The target is an anti-sigma factor antagonist from Streptomycetaceae. Its site is a mostly helical surface with loops at the edges.

Target sequence: MTTLPPPALRITVTRGARELTVDVAGDLDYDTVDHLVETVSEQLARHPEVRGVRLDFAELSWIDSVGLSALLMIHRRTRAVGGVLYLENRPALLERLLRQTGTLGHLTARPGRDEGATGANVT

Starting sequence of the 70-residue minibinder: SNYSMYAFIVDEVEDNVEELAKLKTREEVKEWIKKAIEKYKKEYGPNPSISEGRVILFALGVVKWVLRMQ

Predicted starting complex, target first:
């Protein structure tokens, strides 16, 4: 009797009224990132009412630098349609990667904050 | 600013896929990446907590991945 091994990356999508929740289980690396990026991108295209994308990493086992690039691309694409990205239940290995690369603030920034507004003409 | 050099590099790669696809060697890609890092530093300032050597290695992987998707 032959059993198949589970996929290295397992993705579960749950939609609420204006939110997309994506459970990211297993390994997020060079061999698996396409599945996540394509899944999120398709959901955003099919559901323009989405205003929040929640990536749930409670069952994330591994992430490398290509995995980080996928998160950065997802962030960019979520912002492009007016959405906000949330990185939930981050395990220690993900926390360390985000802090070492200085990307945590960028990936968790909230749109609509006026952070660069200049007062050059205020006098 | 929260705009990390890593984030900037991903954005630059995605914006310049056609240019990157014309480069013929890993050394040409590496030089393109170094120029992108200098562009970041001119616009946003250097960040001494970030290793540029690590960013270069990161970016080489991003380029390989993005060009594979073409």
């Amino acid at each position: 009797m032959t059993t198949l091994p589970p996929p290295a990356l397992r993705i579960t999508v749950t939609r609420g009224a204006r939110e997309l929740t994506v459970d990211v289980a297993g390994d997020l690396d060079y061999d698996t990132v396409d599945h996540l990026v394509e899944t999120v991108s398709e959901q955003l295209a099919r559901h323009p009412e989405v205003r929040g994308v929640r990536l749930d990493f409670a069952e994330l086992s591994w992430i490398d630098s290509v995995g980080l690039s996928a998160l950065l691309m997802i962030h960019r694409r979520t912002r492009a349609v007016g959405g906000v990205l949330y990185l939930e239940n981050r395990p220690a290995l993900l926390e360390r990667l985000l802090r070492q690369t200085g990307t945590l603030g960028h990936l968790t920034a909230r749109p609509g904050r006026d952070e660069g507004a200049t007062g050059a003409n205020v006098t | 600013s929260n705009y990390s050099m890593y984030a900037f590099i991903v954005d630059e790669v995605e914006d310049n896929v056609e240019e990157l696809a014309k480069l013929k060697t890993r050394e040409e890609v590496k030089e393109w990446i170094k120029k992108a890092i200098e562009k970041y530093k001119k616009e946003y300032g250097p960040n001494p907590s970030i290793s540029e050597g690590r960013v270069i290695l990161f970016a080489l992987g991003v380029v390989k991945w993005v060009l594979r998707m073409q």

At the site, the target's Leu68, Ser69, Leu72 and Met73 are bordered by Arg76 and Arg77, by Tyr30 and Asp34, and by the stretch from Thr101 to His106. The binder meets them with its N-terminal loop and its first and third helices. Every structure and outcome here is computed, and none comes from a measurement. Each mutant is made from the best design so far, the incumbent, and compared with it.

How does predicted binding shift, if at all, with aspartate 11 to arginine and glutamate 14 to proline? It shifts far downward. In the incumbent, both first-helix acids form salt bridges with target Arg76, and Glu14 also reaches target Arg77 and Met73. The mutant has no reliable pose. Charge repulsion and a proline-distorted helix are both plausible causes, and the starting design stays.

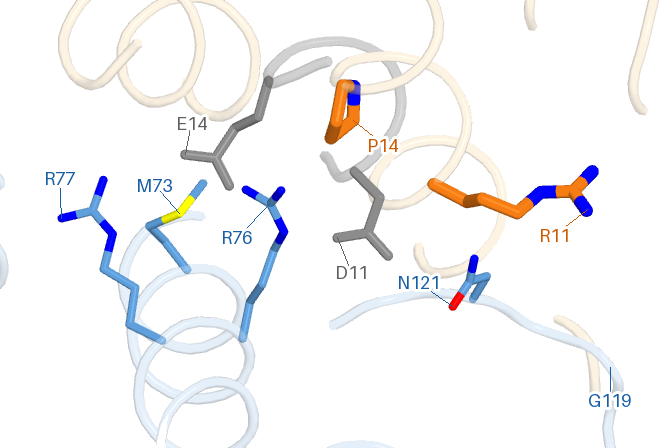
Aspartate 11 to arginine and glutamate 14 to proline near target Met73, Arg76 and Arg77, with old side chains gray, new ones orange and target residues blue. Here and below, any dashes link polar atoms that lie close in one sampled model; the description keeps to bonds found in a majority of the models.

Had the binder carried tyrosine 6 to asparagine and aspartate 15 to leucine, would it be expected to hold on more firmly? No, far less firmly. On the first helix, Tyr6 rests against target Thr101 and Asp15 pairs with target Arg76. The mutant cannot be placed with confidence, perhaps for want of the ring, the charge or both.

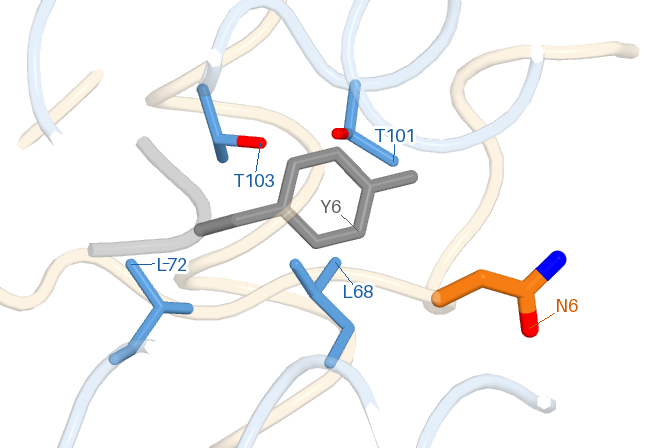
Tyrosine 6 to asparagine, laid onto the incumbent's pose, near target Leu68, Leu72, Thr101 and Thr103.

Does alanine 7 to histidine gain or lose predicted affinity? It loses affinity. Either residue at this first-helix position touches target His106, but with histidine the pose moves. Binder Arg54 gains a hydrogen bond to target Gln100, among other new contacts, while binder Asn2, Tyr3 and Val10 leave target Gly105, His106 and Ser69, respectively. The larger side chain seems to fit only by displacing its neighbours.

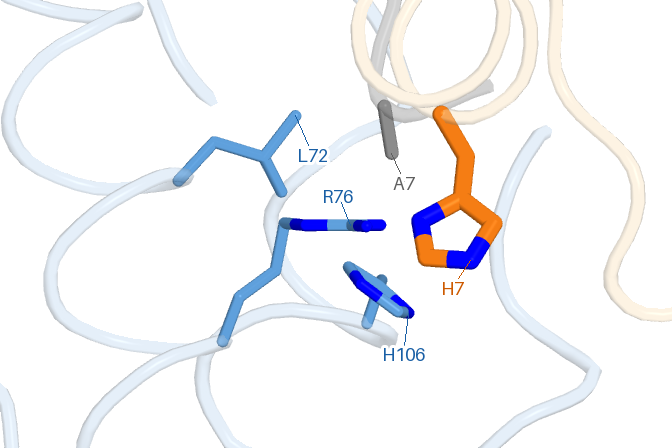
Alanine 7 to histidine beside target Leu72, Arg76 and His106.

Which way does valine 62 to isoleucine shift modelled binding? It hardly shifts, so the incumbent stays. Val62, on the third helix, only grazes target Ser69 and Met73. The longer isoleucine settles against Ser69, but binder Trp65 loses that same contact and binder Lys64 leaves target Tyr30. The gain and losses may cancel.

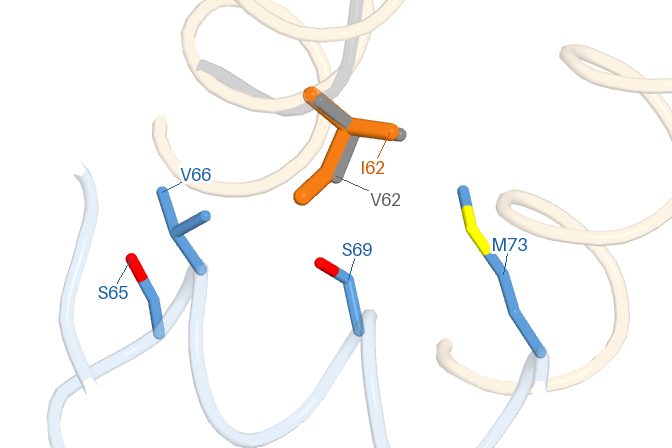
Valine 62 to isoleucine near target Ser65, Val66, Ser69 and Met73.

With tyrosine 3 to arginine, would the predicted hold be firmer? No, it would be much weaker. Tyr3, in the binder's N-terminal loop, lies against target His106, and the mutant yields no trustworthy pose. A flat aromatic ring probably suits the histidine better than a flexible, positively charged chain does.

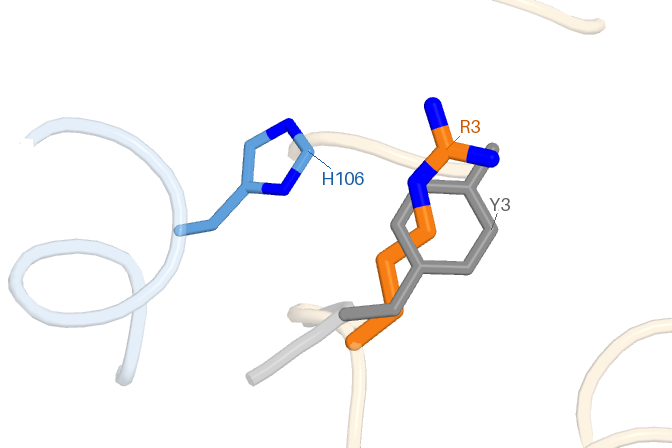
Tyrosine 3 to arginine, laid onto the incumbent's pose, beside target His106.

Is computed affinity gained or lost with asparagine 47 to aspartate? It is gained, and this mutant becomes the incumbent. Position 47 lies in a binder loop and makes no lasting contact with the target before or after, so the contacts do not explain the gain. Asp47 is carried forward.

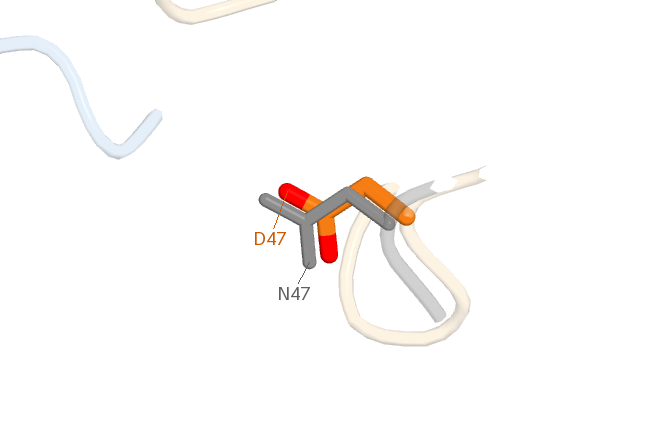
Asparagine 47 to aspartate, with no target residue close enough to draw.

How does expected binding respond to aspartate 11 to tryptophan and phenylalanine 58 to asparagine? It falls steeply. Trp11 lies against target Arg76 and His106 but cannot make the aspartate's salt bridge. On the third helix, Phe58 covers target Ser65, Leu68 and Ser69, whereas Asn58 reaches only Ser65. Both a charge pair and nonpolar packing disappear, and either loss could matter.

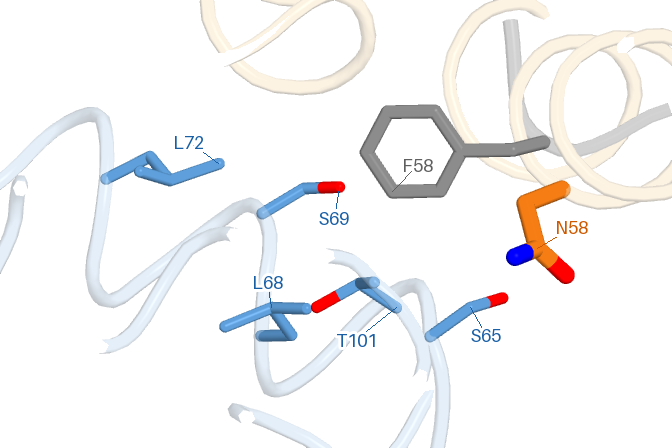
Phenylalanine 58 to asparagine near target Ser65, Leu68, Ser69 and Leu72.

Would glutamate 14 to arginine with valine 62 to leucine give a firmer modelled grip? No, a far looser one. In this incumbent, Glu14 bridges to target Arg76 and Arg77, and Val62 sits against target Ser69. No dependable pose emerges for the mutant. An arginine facing arginines is the natural suspect, although the leucine's effect is not separated from it.

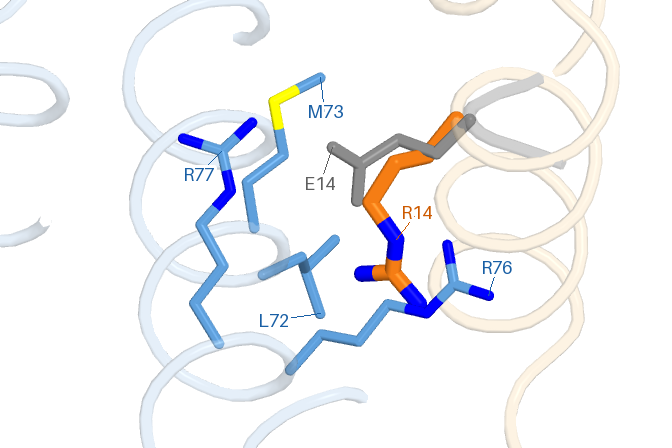
Glutamate 14 to arginine, laid onto the incumbent's pose, near target Met73, Arg76 and Arg77.

Does asparagine 2 to threonine bring a gain or a loss in predicted affinity? Neither to speak of, and the change is not kept. Asn2, in the N-terminal loop, touches target Gly105 and His106, while threonine merely brushes His106. Binder Asp11 also loses a backbone hydrogen bond to target Arg76, and binder Met69 leaves target Asp34. These particular contacts appear to contribute little.

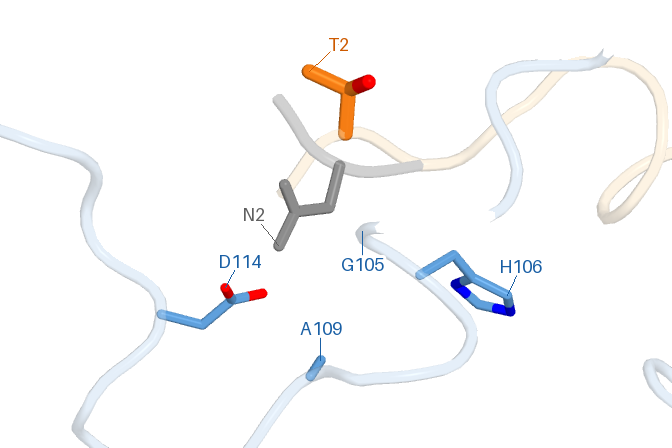
Asparagine 2 to threonine near target Gly105 and His106.

Where does computed binding move with asparagine 2 to tyrosine and glutamate 43 to methionine? It moves downward. Tyr2 keeps the contact with target Gly105 but gives up His106. Position 43, on the binder's second helix, has no persistent target contact in either form. Since threonine at position 2 sheds more contact without harm, the contacts offer no clear explanation.

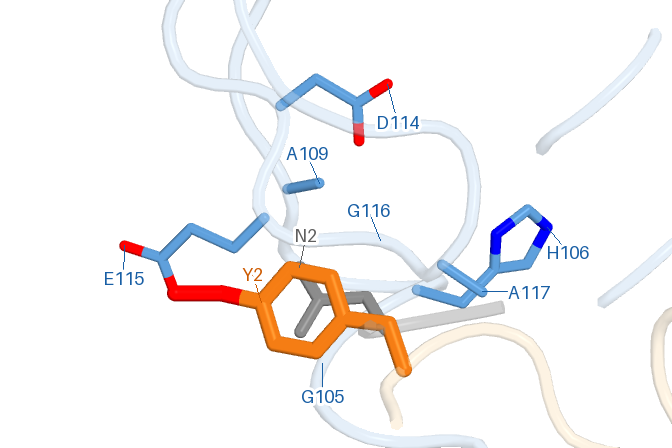
Asparagine 2 to tyrosine near target Gly105, His106, Ala109 and Asp114.

Had the changes been alanine 7 to glutamate and lysine 64 to glycine, would the binder be predicted to hold more firmly? No, far less firmly. Glu7 keeps alanine's contact with target His106, adds a hydrogen bond to it and reaches target Leu72. Gly64 loses the lysine's contact with target Tyr30. Crowding at position 7, or a third helix loosened by glycine, may outweigh the new contacts.

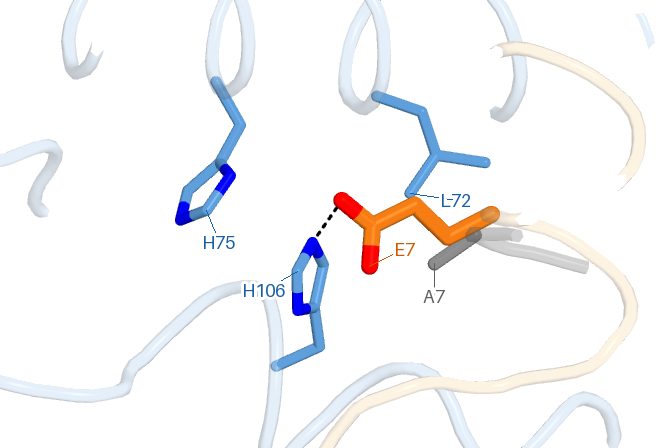
Alanine 7 to glutamate beside target Leu72, His75 and His106.

Do tyrosine 6 to histidine and aspartate 15 to tryptophan raise or lower expected affinity? They lower it greatly. The incumbent sets Tyr6 against target Thr101 and Asp15 against target Arg76, while the mutant's placement is too uncertain to read. Tryptophan cannot form the salt bridge, and histidine offers a smaller, more polar ring, so either change could be responsible.

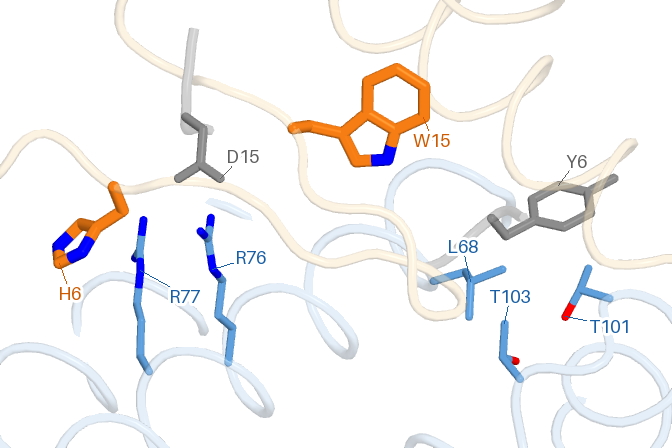
Tyrosine 6 to histidine and aspartate 15 to tryptophan, laid onto the incumbent's pose, near target Arg76, Arg77, Thr101 and Thr103.

How does modelled binding shift with valine 10 to isoleucine and valine 66 to threonine? It shifts sharply downward. Binder Val10, on the first helix, nestles among target Ser69, Leu72 and Met73, and binder Val66, on the third, skims Met73. The mutant lacks a convincing pose. Isoleucine may overfill a snug space, or the polar threonine may disturb the binder's own packing.

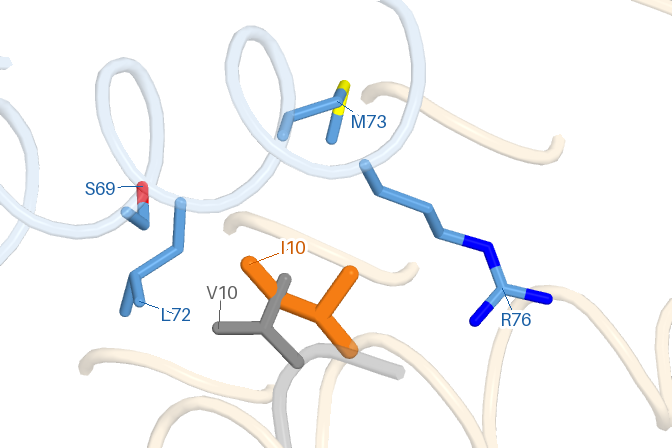
Valine 10 to isoleucine among target Ser69, Leu72, Met73 and Arg76.

Would asparagine 2 to lysine make the predicted hold firmer? No, less firm. Lysine gives up the asparagine's contact with target Gly105 and scarcely reaches His106, and binder Met69 leaves target Asp34. Threonine shows the same losses at no cost, so the difference may lie in lysine's positive charge or length.

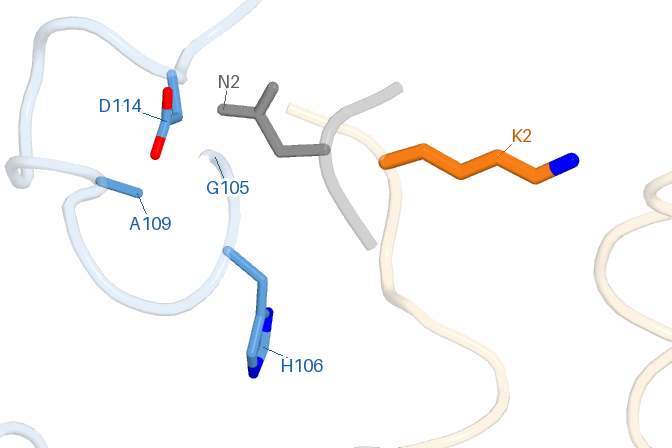
Asparagine 2 to lysine near target Gly105 and His106.

Does tyrosine 6 to serine gain or lose computed affinity? It loses a great deal. Serine is probably too short to replace the ring against target Thr101, and no reliable pose is found. This single change shows that losing Tyr6 can be enough for a large predicted loss, in keeping with both earlier mutants that replace it.

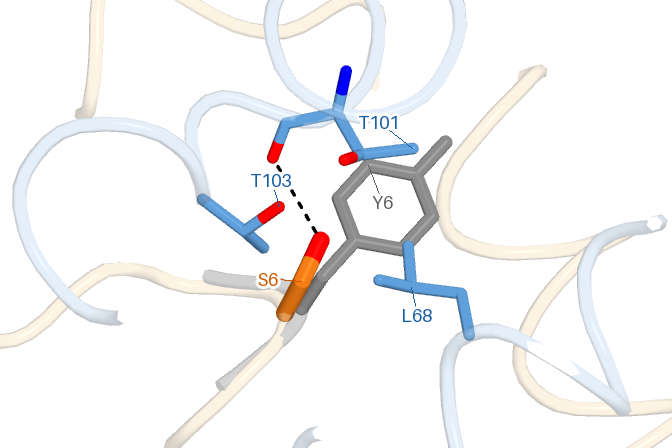
Tyrosine 6 to serine near target Leu68, Thr101 and Thr103.

Which way does predicted binding go with proline 48 to tyrosine and alanine 59 to glycine? It goes upward, and both changes join Asp47 in the new incumbent. Neither loop position 48 nor third-helix position 59 steadily touches the target, before or after. The contacts leave the gain unexplained, and neither change can be credited alone.

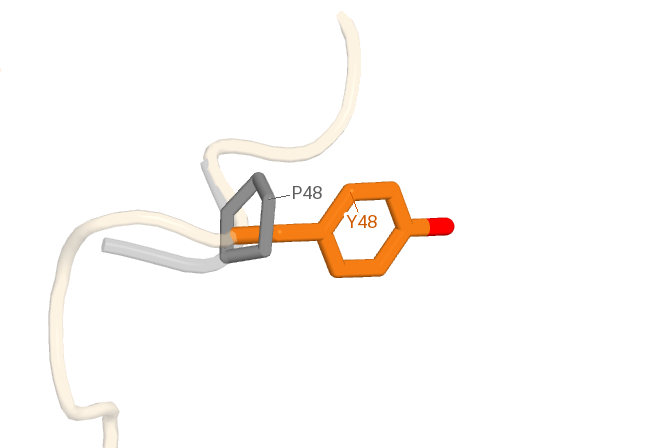
Proline 48 to tyrosine, with no target residue close enough to draw.

With alanine 7 to glutamine and glutamate 14 to glutamine, would the binder be expected to hold more firmly? No, much less firmly. Gln7 adds a hydrogen bond to target His106. Gln14 still touches target Met73, but trades the salt bridges with Arg76 and Arg77 for a hydrogen bond to Arg76. Binder Asn2 leaves the target, and binder Ser4 loses its hydrogen bond to the backbone of target Thr101. The missing charge and the bulk at position 7 may both contribute.

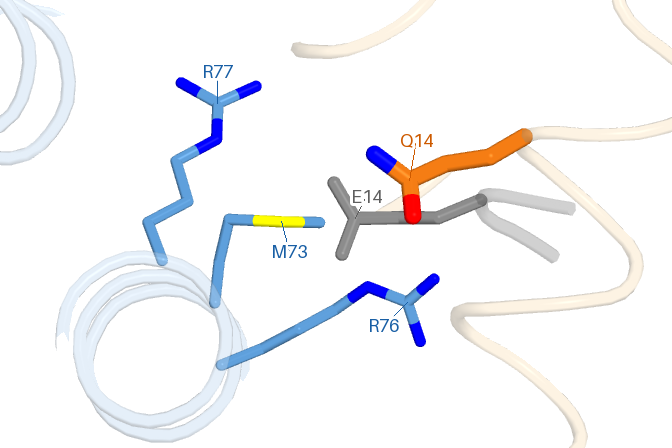
Glutamate 14 to glutamine beside target Met73, Arg76 and Arg77.

Is modelled affinity gained or lost with serine 1 to glutamate? It is lost. Neither residue at the binder's tip keeps steady contact with the target, but neighbouring Asn2 comes away from target Gly105 and His106. The loop may be disturbed, though similar losses are tolerated with Thr2, so this explanation is incomplete.

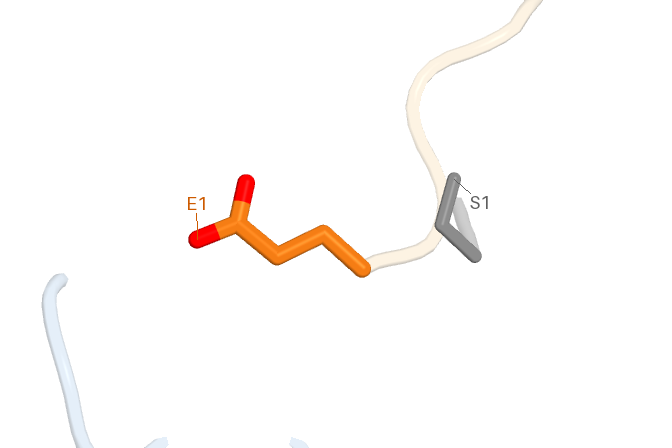
Serine 1 to glutamate, with no target residue close enough to draw.

How does predicted binding shift with tryptophan 65 to lysine? It shifts far upward, making this the incumbent. Trp65, on the third helix, spreads over target Tyr30, Val33, Val37, Val66, Ser69, Ala70 and Met73, and hydrogen-bonds to Asp34. Lys65 covers less, lying along target Tyr30, Val33, Asp34 and Val66, but forms a salt bridge with Asp34 and a hydrogen bond to the Tyr30 backbone. Binder Arg68 gives up those same polar interactions, while binder Met69 gains contact with target Val37 and binder Glu14 settles against target Arg76. Lysine may serve this acidic edge from a better position and let the helices seat more comfortably.

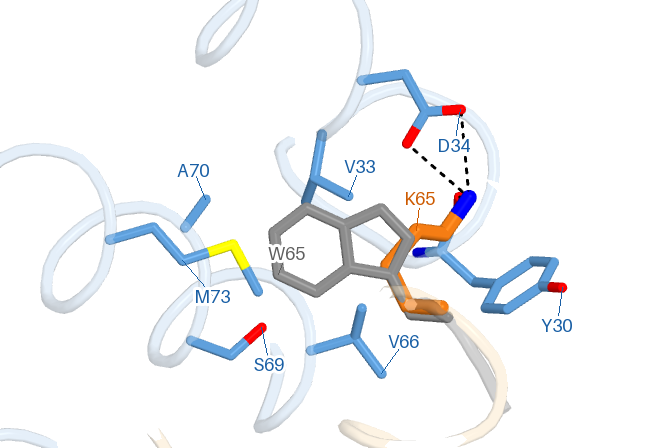
Tryptophan 65 to lysine near target Tyr30, Val33, Asp34 and Val66.

The best design overall carries asparagine 47 to aspartate, proline 48 to tyrosine, alanine 59 to glycine and tryptophan 65 to lysine. It is predicted to bind far better than the start, with a confidently modelled interface.

Final sequence: SNYSMYAFIVDEVEDNVEELAKLKTREEVKEWIKKAIEKYKKEYGPDYSISEGRVILFGLGVVKKVLRMQ

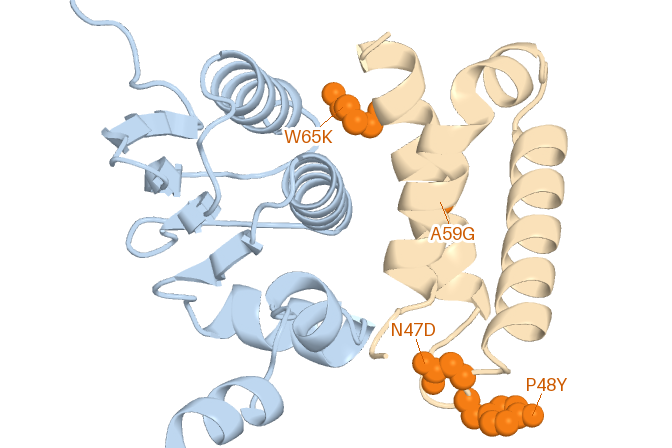
The final complex, with the target pale blue, the binder pale orange and the side chains that differ from the start as orange spheres.

Against this target, the predictions favor a binder whose first helix presents acids at positions 11, 14 and 15 to the target's Arg76 and Arg77 patch. Every mutant that removes one fares far worse, although each carries another change too. The same caution applies to Val10 and Phe58, which supply nonpolar packing between target Ser65 and Leu72. Single changes support tyrosine at binder positions 3 and 6, against target His106 and Thr101, and a small residue such as alanine at position 7.

At the other edge, the predictions strongly favor lysine over tryptophan at binder position 65, where its carbon chain meets nonpolar residues and its charge meets target Asp34. They also favor Asp47 and the pair Tyr48 and Gly59, for reasons the contacts do not reveal, and tolerate threonine at position 2 and isoleucine at 62. They argue against positive charge facing the target's arginines, proline within the first helix, losing the aromatic rings near the N-terminus, and enlarging position 7, even when that adds a hydrogen bond.